The target is a cytoplasmic protein from a Planctomycetota bacterium, possibly a single domain of it.

Target sequence: MSGRGLSEACPVQPIGGSPIIEYPTDWSYTLLGWDEAEIRAAVGEIIPTTEHTLCFSHRSKRGTYCSLELVIEVVTEEERLDLYTRLGEHEAIRMVL

Starting nanobody, numbered sequentially along the chain: EVQLVESGGGLVQPGGSLRLSCAASGVTFSTSNVGWFRQAPGKGREFVATHILLRYSSRTNYADSVKGRFTISRDNAGNSVYLQMNSLRAEDTAVYYCLFVDPRRASGNGPASYWGQGTQVTVSS

Co-folded model of the target and the binder:
């Protein structure tokens, strides 16, 4: 858990051993990229019809990168991992956390 | 237990070079995405470079301020990621942190991410 530091305005993720994931579950992806509008467009391309929330989390002062938090229900492990990969492959997204 | 240990920081003159290393233990490094971030005094943490695994290849991303001067690389056999920093400038002064993300592990309701403790880089005449 990070307190009131950078990028942690959305849900906190503890470090350590992983619990067993019970599906379906809401899952959070932090999306780092250069431009908020481009990240939002990328999410729309990847999950055009699936309900989700996408909130702004952080923008760096010096660089132009920003982060958005995508929360979406995932039904299986395969779906969760596939979405992680598809988000990371998009050019608007520099890294998924 | 996953641990990331950065090393290779130090004091260097402008125009000089440093090579940062981040050694990972407790997990298979070769299946994870990795990156470097930095934090200058009084500033927020900012993106420097990432190395992203794709289905059949990989992609590197760099902040505009470091393109052409910094190179990220990984050594899967040695469970390490590197940042080669050339043509260093005063504005590169910061604590540099490595980041490791293992999407197959969970941290709360999201992918497990791990940060190192940081290594200081100071570029000064």
């Amino acid at each position: 858990m990070s307190g009131r530091g950078l990028s942690e305005a959305c849900p906190v993720q503890p470090i350590g051993g992983s619990p067993i994931i019970e599906y379906p579950t809401d899952w959070s992806y932090t999306l780092l990229g250069w431009d908020e509008a481009e990240i939002r467009a990328a999410v729309g391309e990847i999950i055009p019809t699936t309900e989700h929330t996408l909130c702004f989390s952080h923008r760096s002062k010096r660089g132009t990168y920003c982060s958005l938090e995508l929360v979406i229900e995932v039904v299986t492990e395969e779906e969760r991992l596939d979405l992680y990969t598809r988000l990371g492959e998009h050019e608007a997204i520099r890294m998924v956390l | 237990e996953v641990q990331l240990v950065e090393s290779g920081g130090g004091l260097v003159q402008p125009g000089g070079s440093l090579r940062l290393s981040c050694a990972a233990s407790g997990v298979t490094f070769s299946t994870s995405n990795v990156g470097w971030f930095r934090q200058a005094p009084g500033k927020g943490r900012e993106f420097v470079a990432t190395h992203i695994l794709l289905r059949y290849s990989s992609r590197t991303n760099y902040a505009d301020s470091v393109k052409g001067r910094f190179t990220i690389s990984r050594d899967n056999a040695g469970n390490s990621v590197y940042l080669q920093m050339n043509s260093l400038r005063a504005e590169d002064t910061a604590v540099y942190y490595c980041l490791f993300v293992d999407p197959r592990r969970a941290s709360g309701n999201g992918p497990a991410s791990y940060w190192g403790q940081g290594t200081q880089v100071t570029v000064s005449s």

Every structure and binding outcome here comes from computation rather than measurement.

## Positions 55 and 103

What do the binder edits Arg55Tyr in CDR2 and Pro103Ile in CDR3 do? Together they are predicted to destabilize the complex relative to the starting design, our reference. Position 55 trades a faint touch on the target's Glu89 for packing on Thr85. Ile103 keeps proline's contacts with target Arg80 and Tyr84 and adds Leu81. Hydrogen bonds rearrange elsewhere, including loss of binder Asn33's bond to target Tyr84, so the cause is unclear.

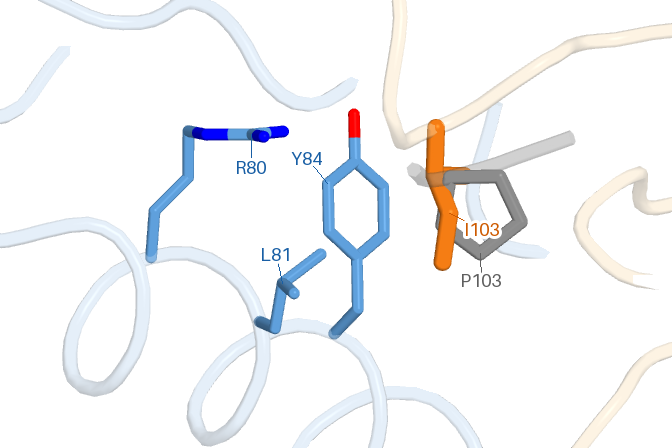
Pro103Ile beside target Arg80, Leu81 and Tyr84, with the old side chain gray, the new one orange and the target blue. Each close-up shows one of several predicted models, with close polar atoms joined by dashes; some don't hold up in repeat predictions, and the text doesn't count them.

## Position 59

How does Arg59Tyr in CDR2 fare? It is predicted to destabilize the complex greatly. Arginine hydrogen-bonds to the target backbone at Gly88, Glu89 and Ile93, whereas tyrosine keeps only the Gly88 bond and packs on Glu89. In this setting, a lone hydroxyl seems a poor substitute for arginine's spread of donors.

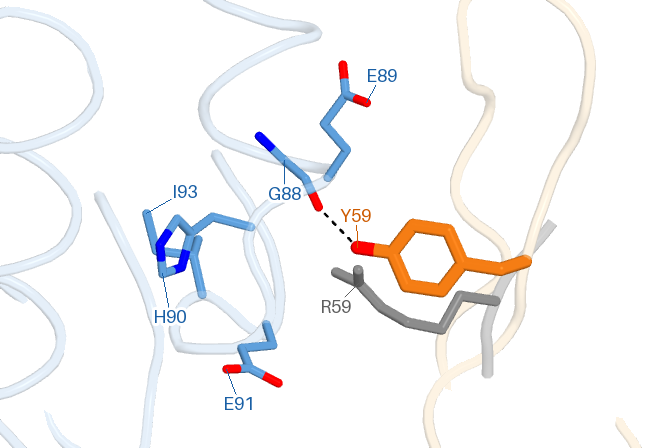
Arg59Tyr with target Gly88, Glu89 and Ile93.

## Positions 109 and 110

What follows from Asn109Trp and Gly110Gln in CDR3? Predicted stability is essentially unchanged, and the reference stays. Trp109 preserves the backbone pairing with the target's Ser28 and adds packing on Trp27, while Gln110 rests on Ser28, which glycine only grazed. Extra contact brings no evident gain.

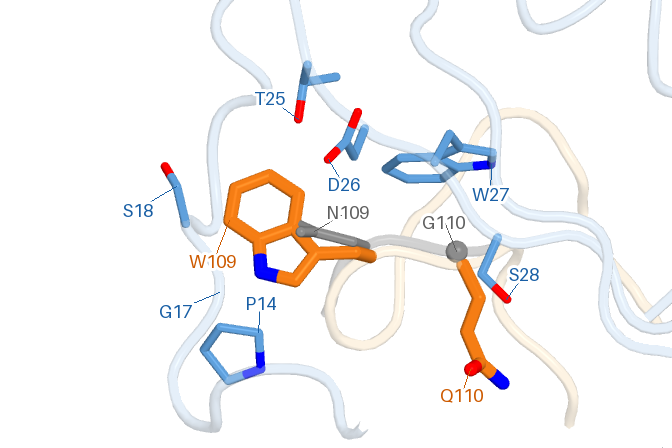
Asn109Trp and Gly110Gln near target Trp27 and Ser28.

## Positions 99 and 107

What about Leu99Asn with Ser107Gly, both in CDR3? The pair is predicted to destabilize the complex. Leucine packs on the target's Met95, but the polar asparagine only brushes Met95 and Leu97. Position 107 hardly engages the target either way, so lost hydrophobic packing is the likelier cause.

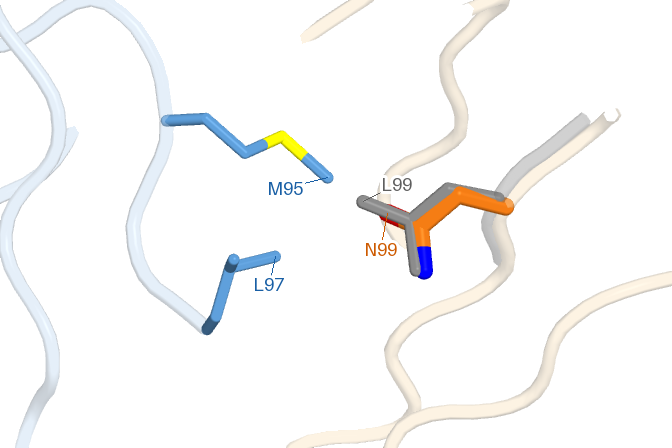
Leu99Asn beside target Met95 and Leu97.

## Positions 101 and 105

How does CDR3 respond to Val101Gly and Arg105Leu? The prediction is a less stable complex. Valine sits against the target's Tyr84, Met95 and Leu97, and glycine retains just a trace of the Tyr84 contact. Neither residue at 105 makes steady contact, which points to the uncovered hydrophobic patch.

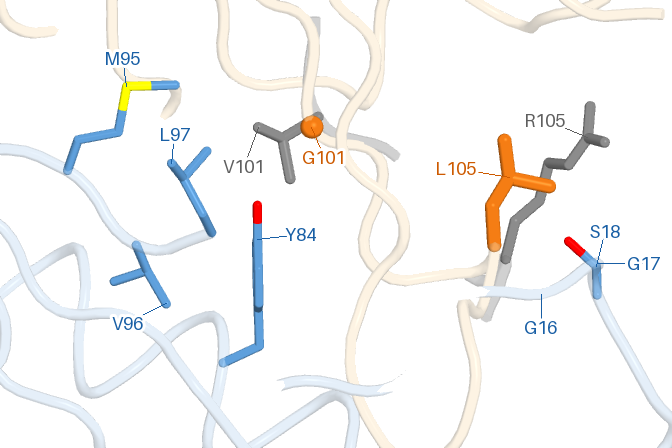
Val101Gly and Arg105Leu, with target residues including Tyr84, Met95 and Leu97.

## Position 54

What happens with Leu54Gly in CDR2? This mutant is predicted to stabilize the complex and becomes the reference. Leucine's packing on the target's Glu89 disappears, but binder Ile52 gains contact with target Gly88, and binder Asn33 with target Met95. Removing a greasy side chain beside an acid may let the loop settle better.

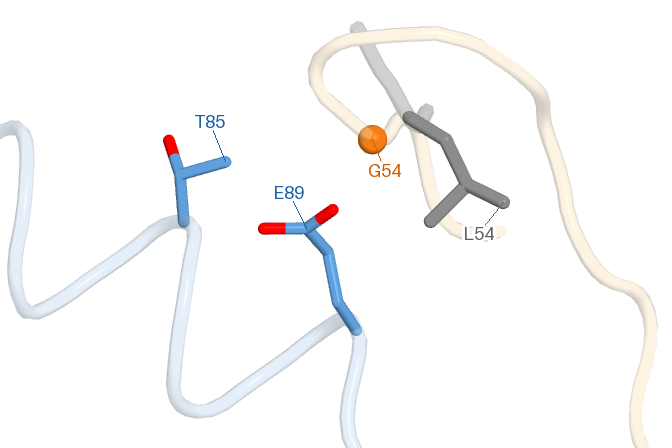
Leu54Gly near target Thr85 and Glu89.

## Positions 106 and 110

What is the effect of Ala106Arg and Gly110Ala in CDR3? They are predicted to stabilize the complex, and both are carried forward. Alanine at 106 packs on the target's Ile21 and Trp27. Arginine keeps these, extends to Ser18 and Pro19, and hydrogen-bonds to the Ile20 backbone. Its long stem and polar tip appear to suit this loop, though Ala110's new packing on target Ser28 may contribute.

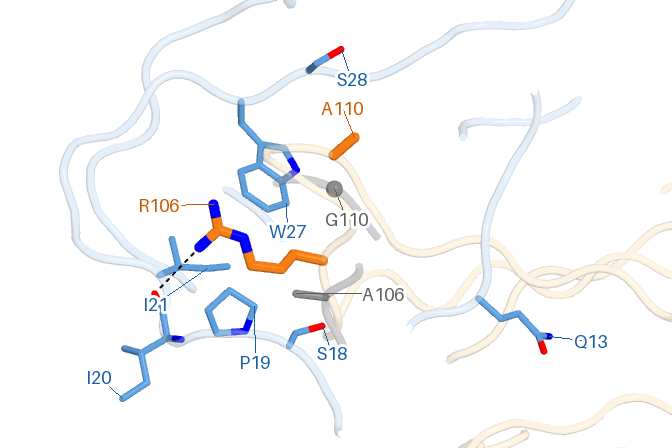
Ala106Arg and Gly110Ala with target Ser18 to Ile21, Trp27 and Ser28.

## Positions 33 and 113

Where do Asn33Asp in CDR1 and Ser113Lys in CDR3 lead? A more stable complex is predicted, making this mutant the reference. Asp33 retains the hydrogen bond to the target's Tyr84, and its packing shifts from Met95 to that ring. Lys113 reaches target Leu97, where serine had no steady contact. Either edit could be responsible.

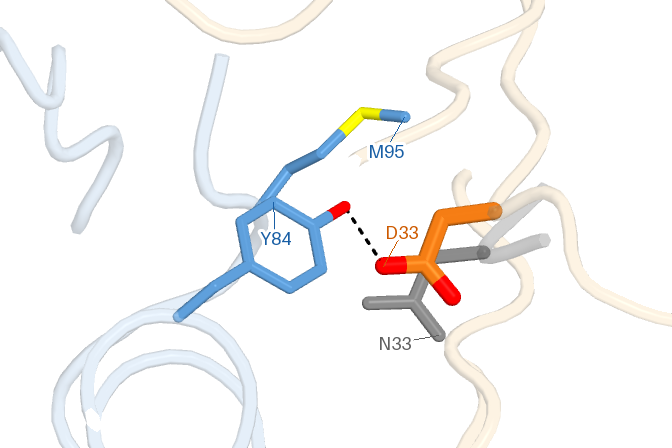
Asn33Asp beside target Tyr84 and Met95.

## Position 101

What does Val101Trp do in CDR3? It is predicted to destabilize the complex severely. The mutant cannot be placed reliably on the target, so its contacts are unknown. Tryptophan is probably too large for the space valine fills among target Tyr84, Met95 and Leu97.

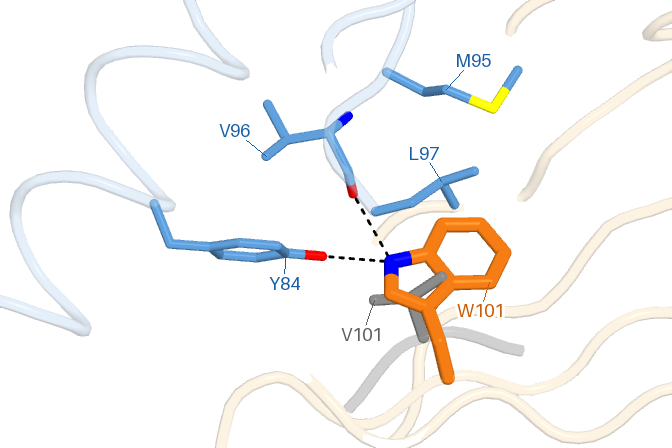
Val101Trp with target Tyr84, Met95 and Leu97.

## Positions 34 and 59

What if Val34Ala in CDR1 accompanies Arg59Tyr? Predicted stability stays about level, and neither edit is kept. Position 34 only skims the target's Met95 before and after. Tyr59 packs on target Glu89 but gives up arginine's backbone bonds to Gly88, His90 and Ile93. The contacts do not explain why this is tolerated now, but the cost of Arg59Tyr evidently depends on the surrounding sequence.

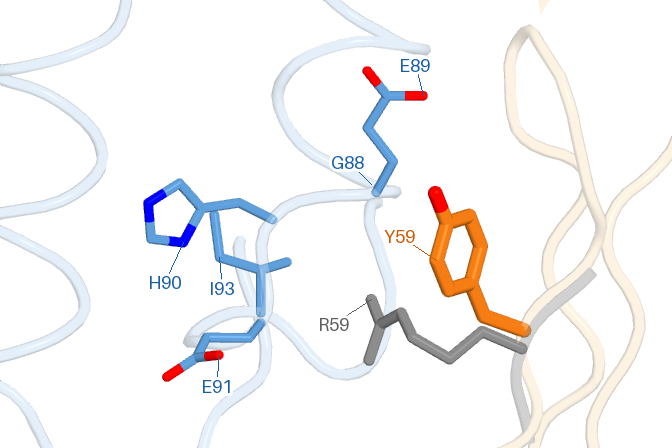
Arg59Tyr with target Gly88, Glu89, His90 and Ile93.

## Positions 101 and 106

How do Val101Ile and Arg106Ile in CDR3 compare with the reference? A large destabilization is predicted. Ile101 keeps valine's packing partners. Ile106 still meets the target's Ile21 and Trp27, but loses the packing on Ser18 and Pro19 and the backbone bonds to Ser18 and Ile20. That loss is the more visible explanation, although crowding at 101 remains possible.

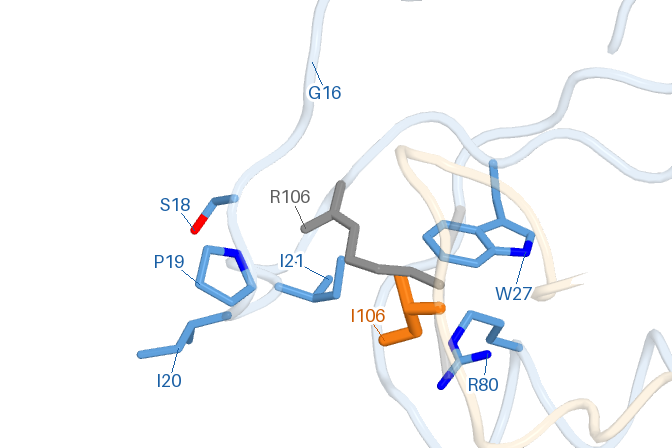
Arg106Ile with target Ser18 to Ile21 and Trp27.

## Positions 33 and 55

What comes of Asp33Asn in CDR1 with Arg55Ser in CDR2? These edits are predicted to destabilize the complex. Asn33 contacts the target's Tyr84 just as aspartate does. In the reference, Arg55 packs on target Thr85 and Glu89 and forms a salt bridge with Glu89. Serine retains only hydrogen bonding to Glu89, suggesting that arginine's charge and length matter.

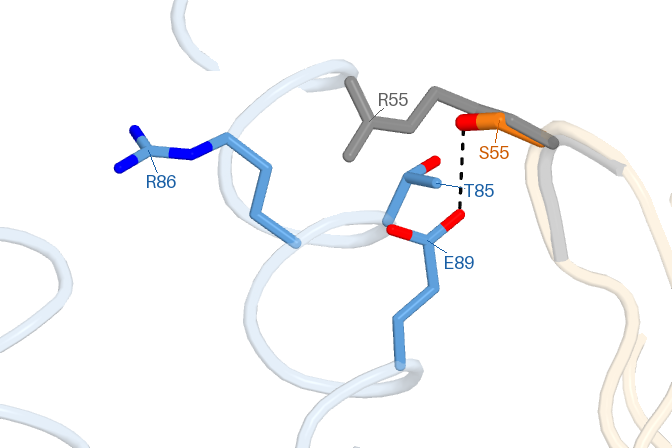
Arg55Ser near target Thr85 and Glu89.

## Position 109

How does Asn109Gly in CDR3 turn out? The complex is predicted to lose stability. Backbone pairing with the target's Ser28 survives, but packing on Trp27 goes, as does binder Gly108's backbone bond to target Gly16. Since tryptophan was tolerated earlier, having a side chain to steady the loop may matter more than its identity.

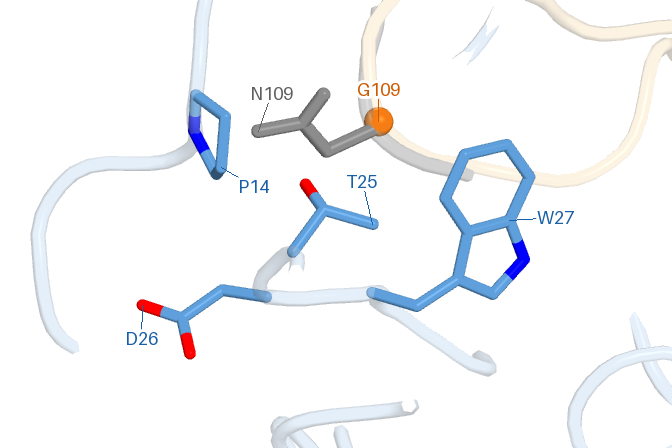
Asn109Gly near target Asp26 and Trp27.

## Positions 103 and 106

What do Pro103Met and Arg106Tyr in CDR3 bring? They are predicted to destabilize the complex sharply. Met103 keeps proline's contacts and adds the target's Leu81. Tyr106 packs on target Pro19, Ile21 and Trp27, but exchanges backbone bonds to Ser18 and Ile20 for a bond to Pro19. Binder Arg55 also loses its salt bridge. Losing proline's rigidity or arginine's reach could each contribute.

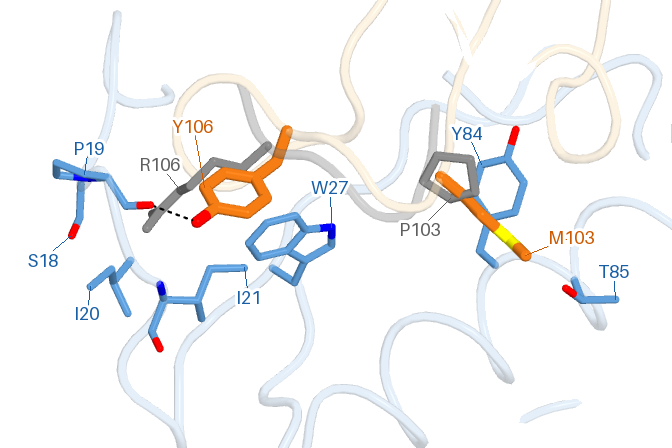
Arg106Tyr and Pro103Met with target Ser18 to Ile21, Trp27 and Tyr84.

## Positions 52 and 108

What results from Ile52Gly in CDR2 and Gly108Arg in CDR3? Destabilization is predicted. Isoleucine's packing on the target's Gly88, Arg94 and Met95 vanishes. Arg108 loses glycine's backbone bond to target Gly16 and only grazes Trp27. Both edits remove contacts, so their shares cannot be separated.

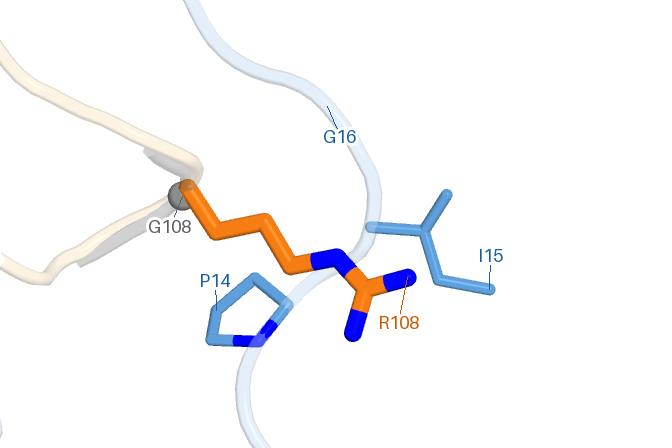
Gly108Arg near target Pro14, Ile15 and Gly16.

## Positions 54 and 108

What happens with Gly54Tyr in CDR2 and Gly108Tyr in CDR3? The mutant is predicted to destabilize the complex substantially. Tyr54 packs on the target's Glu89 and bonds to its backbone, while binder Arg55 loses its own backbone bond to Glu89 and its packing on Thr85. Tyr108 trades the bond to target Gly16 for packing on Pro14. At both sites, bulk seems to displace useful contacts.

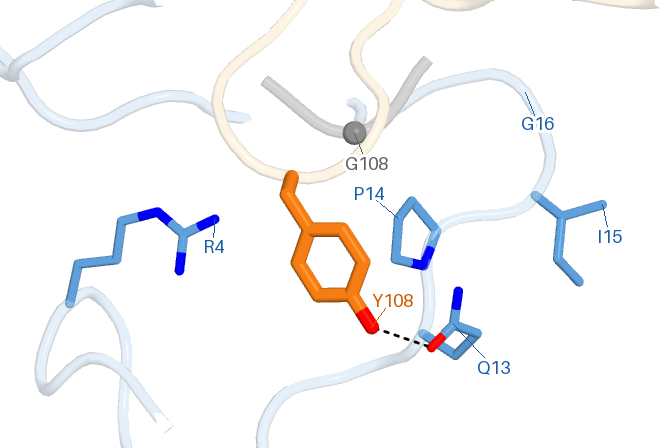
Gly108Tyr near target Pro14, Ile15 and Gly16.

## What the target wants

The best design carries Asn33Asp, Leu54Gly, Ala106Arg, Gly110Ala and Ser113Lys. It is predicted to form a far more stable complex than the starting nanobody, with a confidently modelled interface.

Final sequence: EVQLVESGGGLVQPGGSLRLSCAASGVTFSTSDVGWFRQAPGKGREFVATHILGRYSSRTNYADSVKGRFTISRDNAGNSVYLQMNSLRAEDTAVYYCLFVDPRRRSGNAPAKYWGQGTQVTVSS

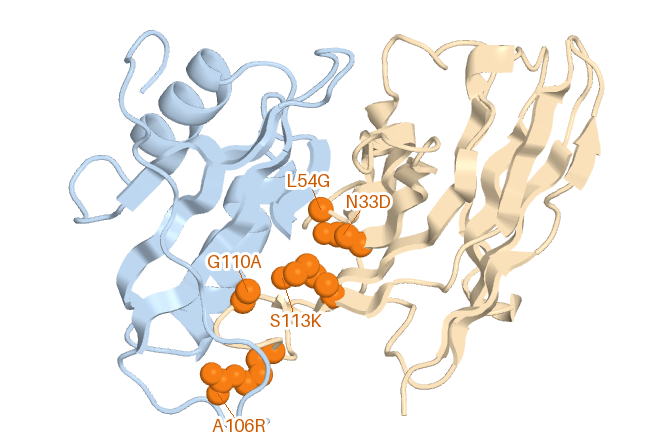
The final complex, with the target pale blue, the binder pale orange and the changed side chains as orange spheres.

The predictions favor a compact hydrophobic core over the target's Tyr84, Met95 and Leu97, supplied by binder Ile52, Leu99, Val101, Pro103 and Pro111. At its edge, binder Asp33 hydrogen-bonds to target Tyr84 and binder Lys113 covers target Leu97, though their benefit is seen only jointly. Framework Phe47 and Asn61, never varied, rest against target Arg94.

Around this core, the predictions favor long hydrogen-bond donors: binder Arg106 along target Ser18 to Ile21, binder Arg55 at target Glu89 and, depending on context, binder Arg59 at the backbone near target Gly88. They also favor glycine at binder positions 54 and 108, and a side chain at 109 that can lean on target Trp27.

The changes to avoid, on these predictions, are stripping side chains from the core, placing a large ring at binder position 101, and adding bulk at 54 or 108. Several of these lessons rest on paired edits and remain inferences.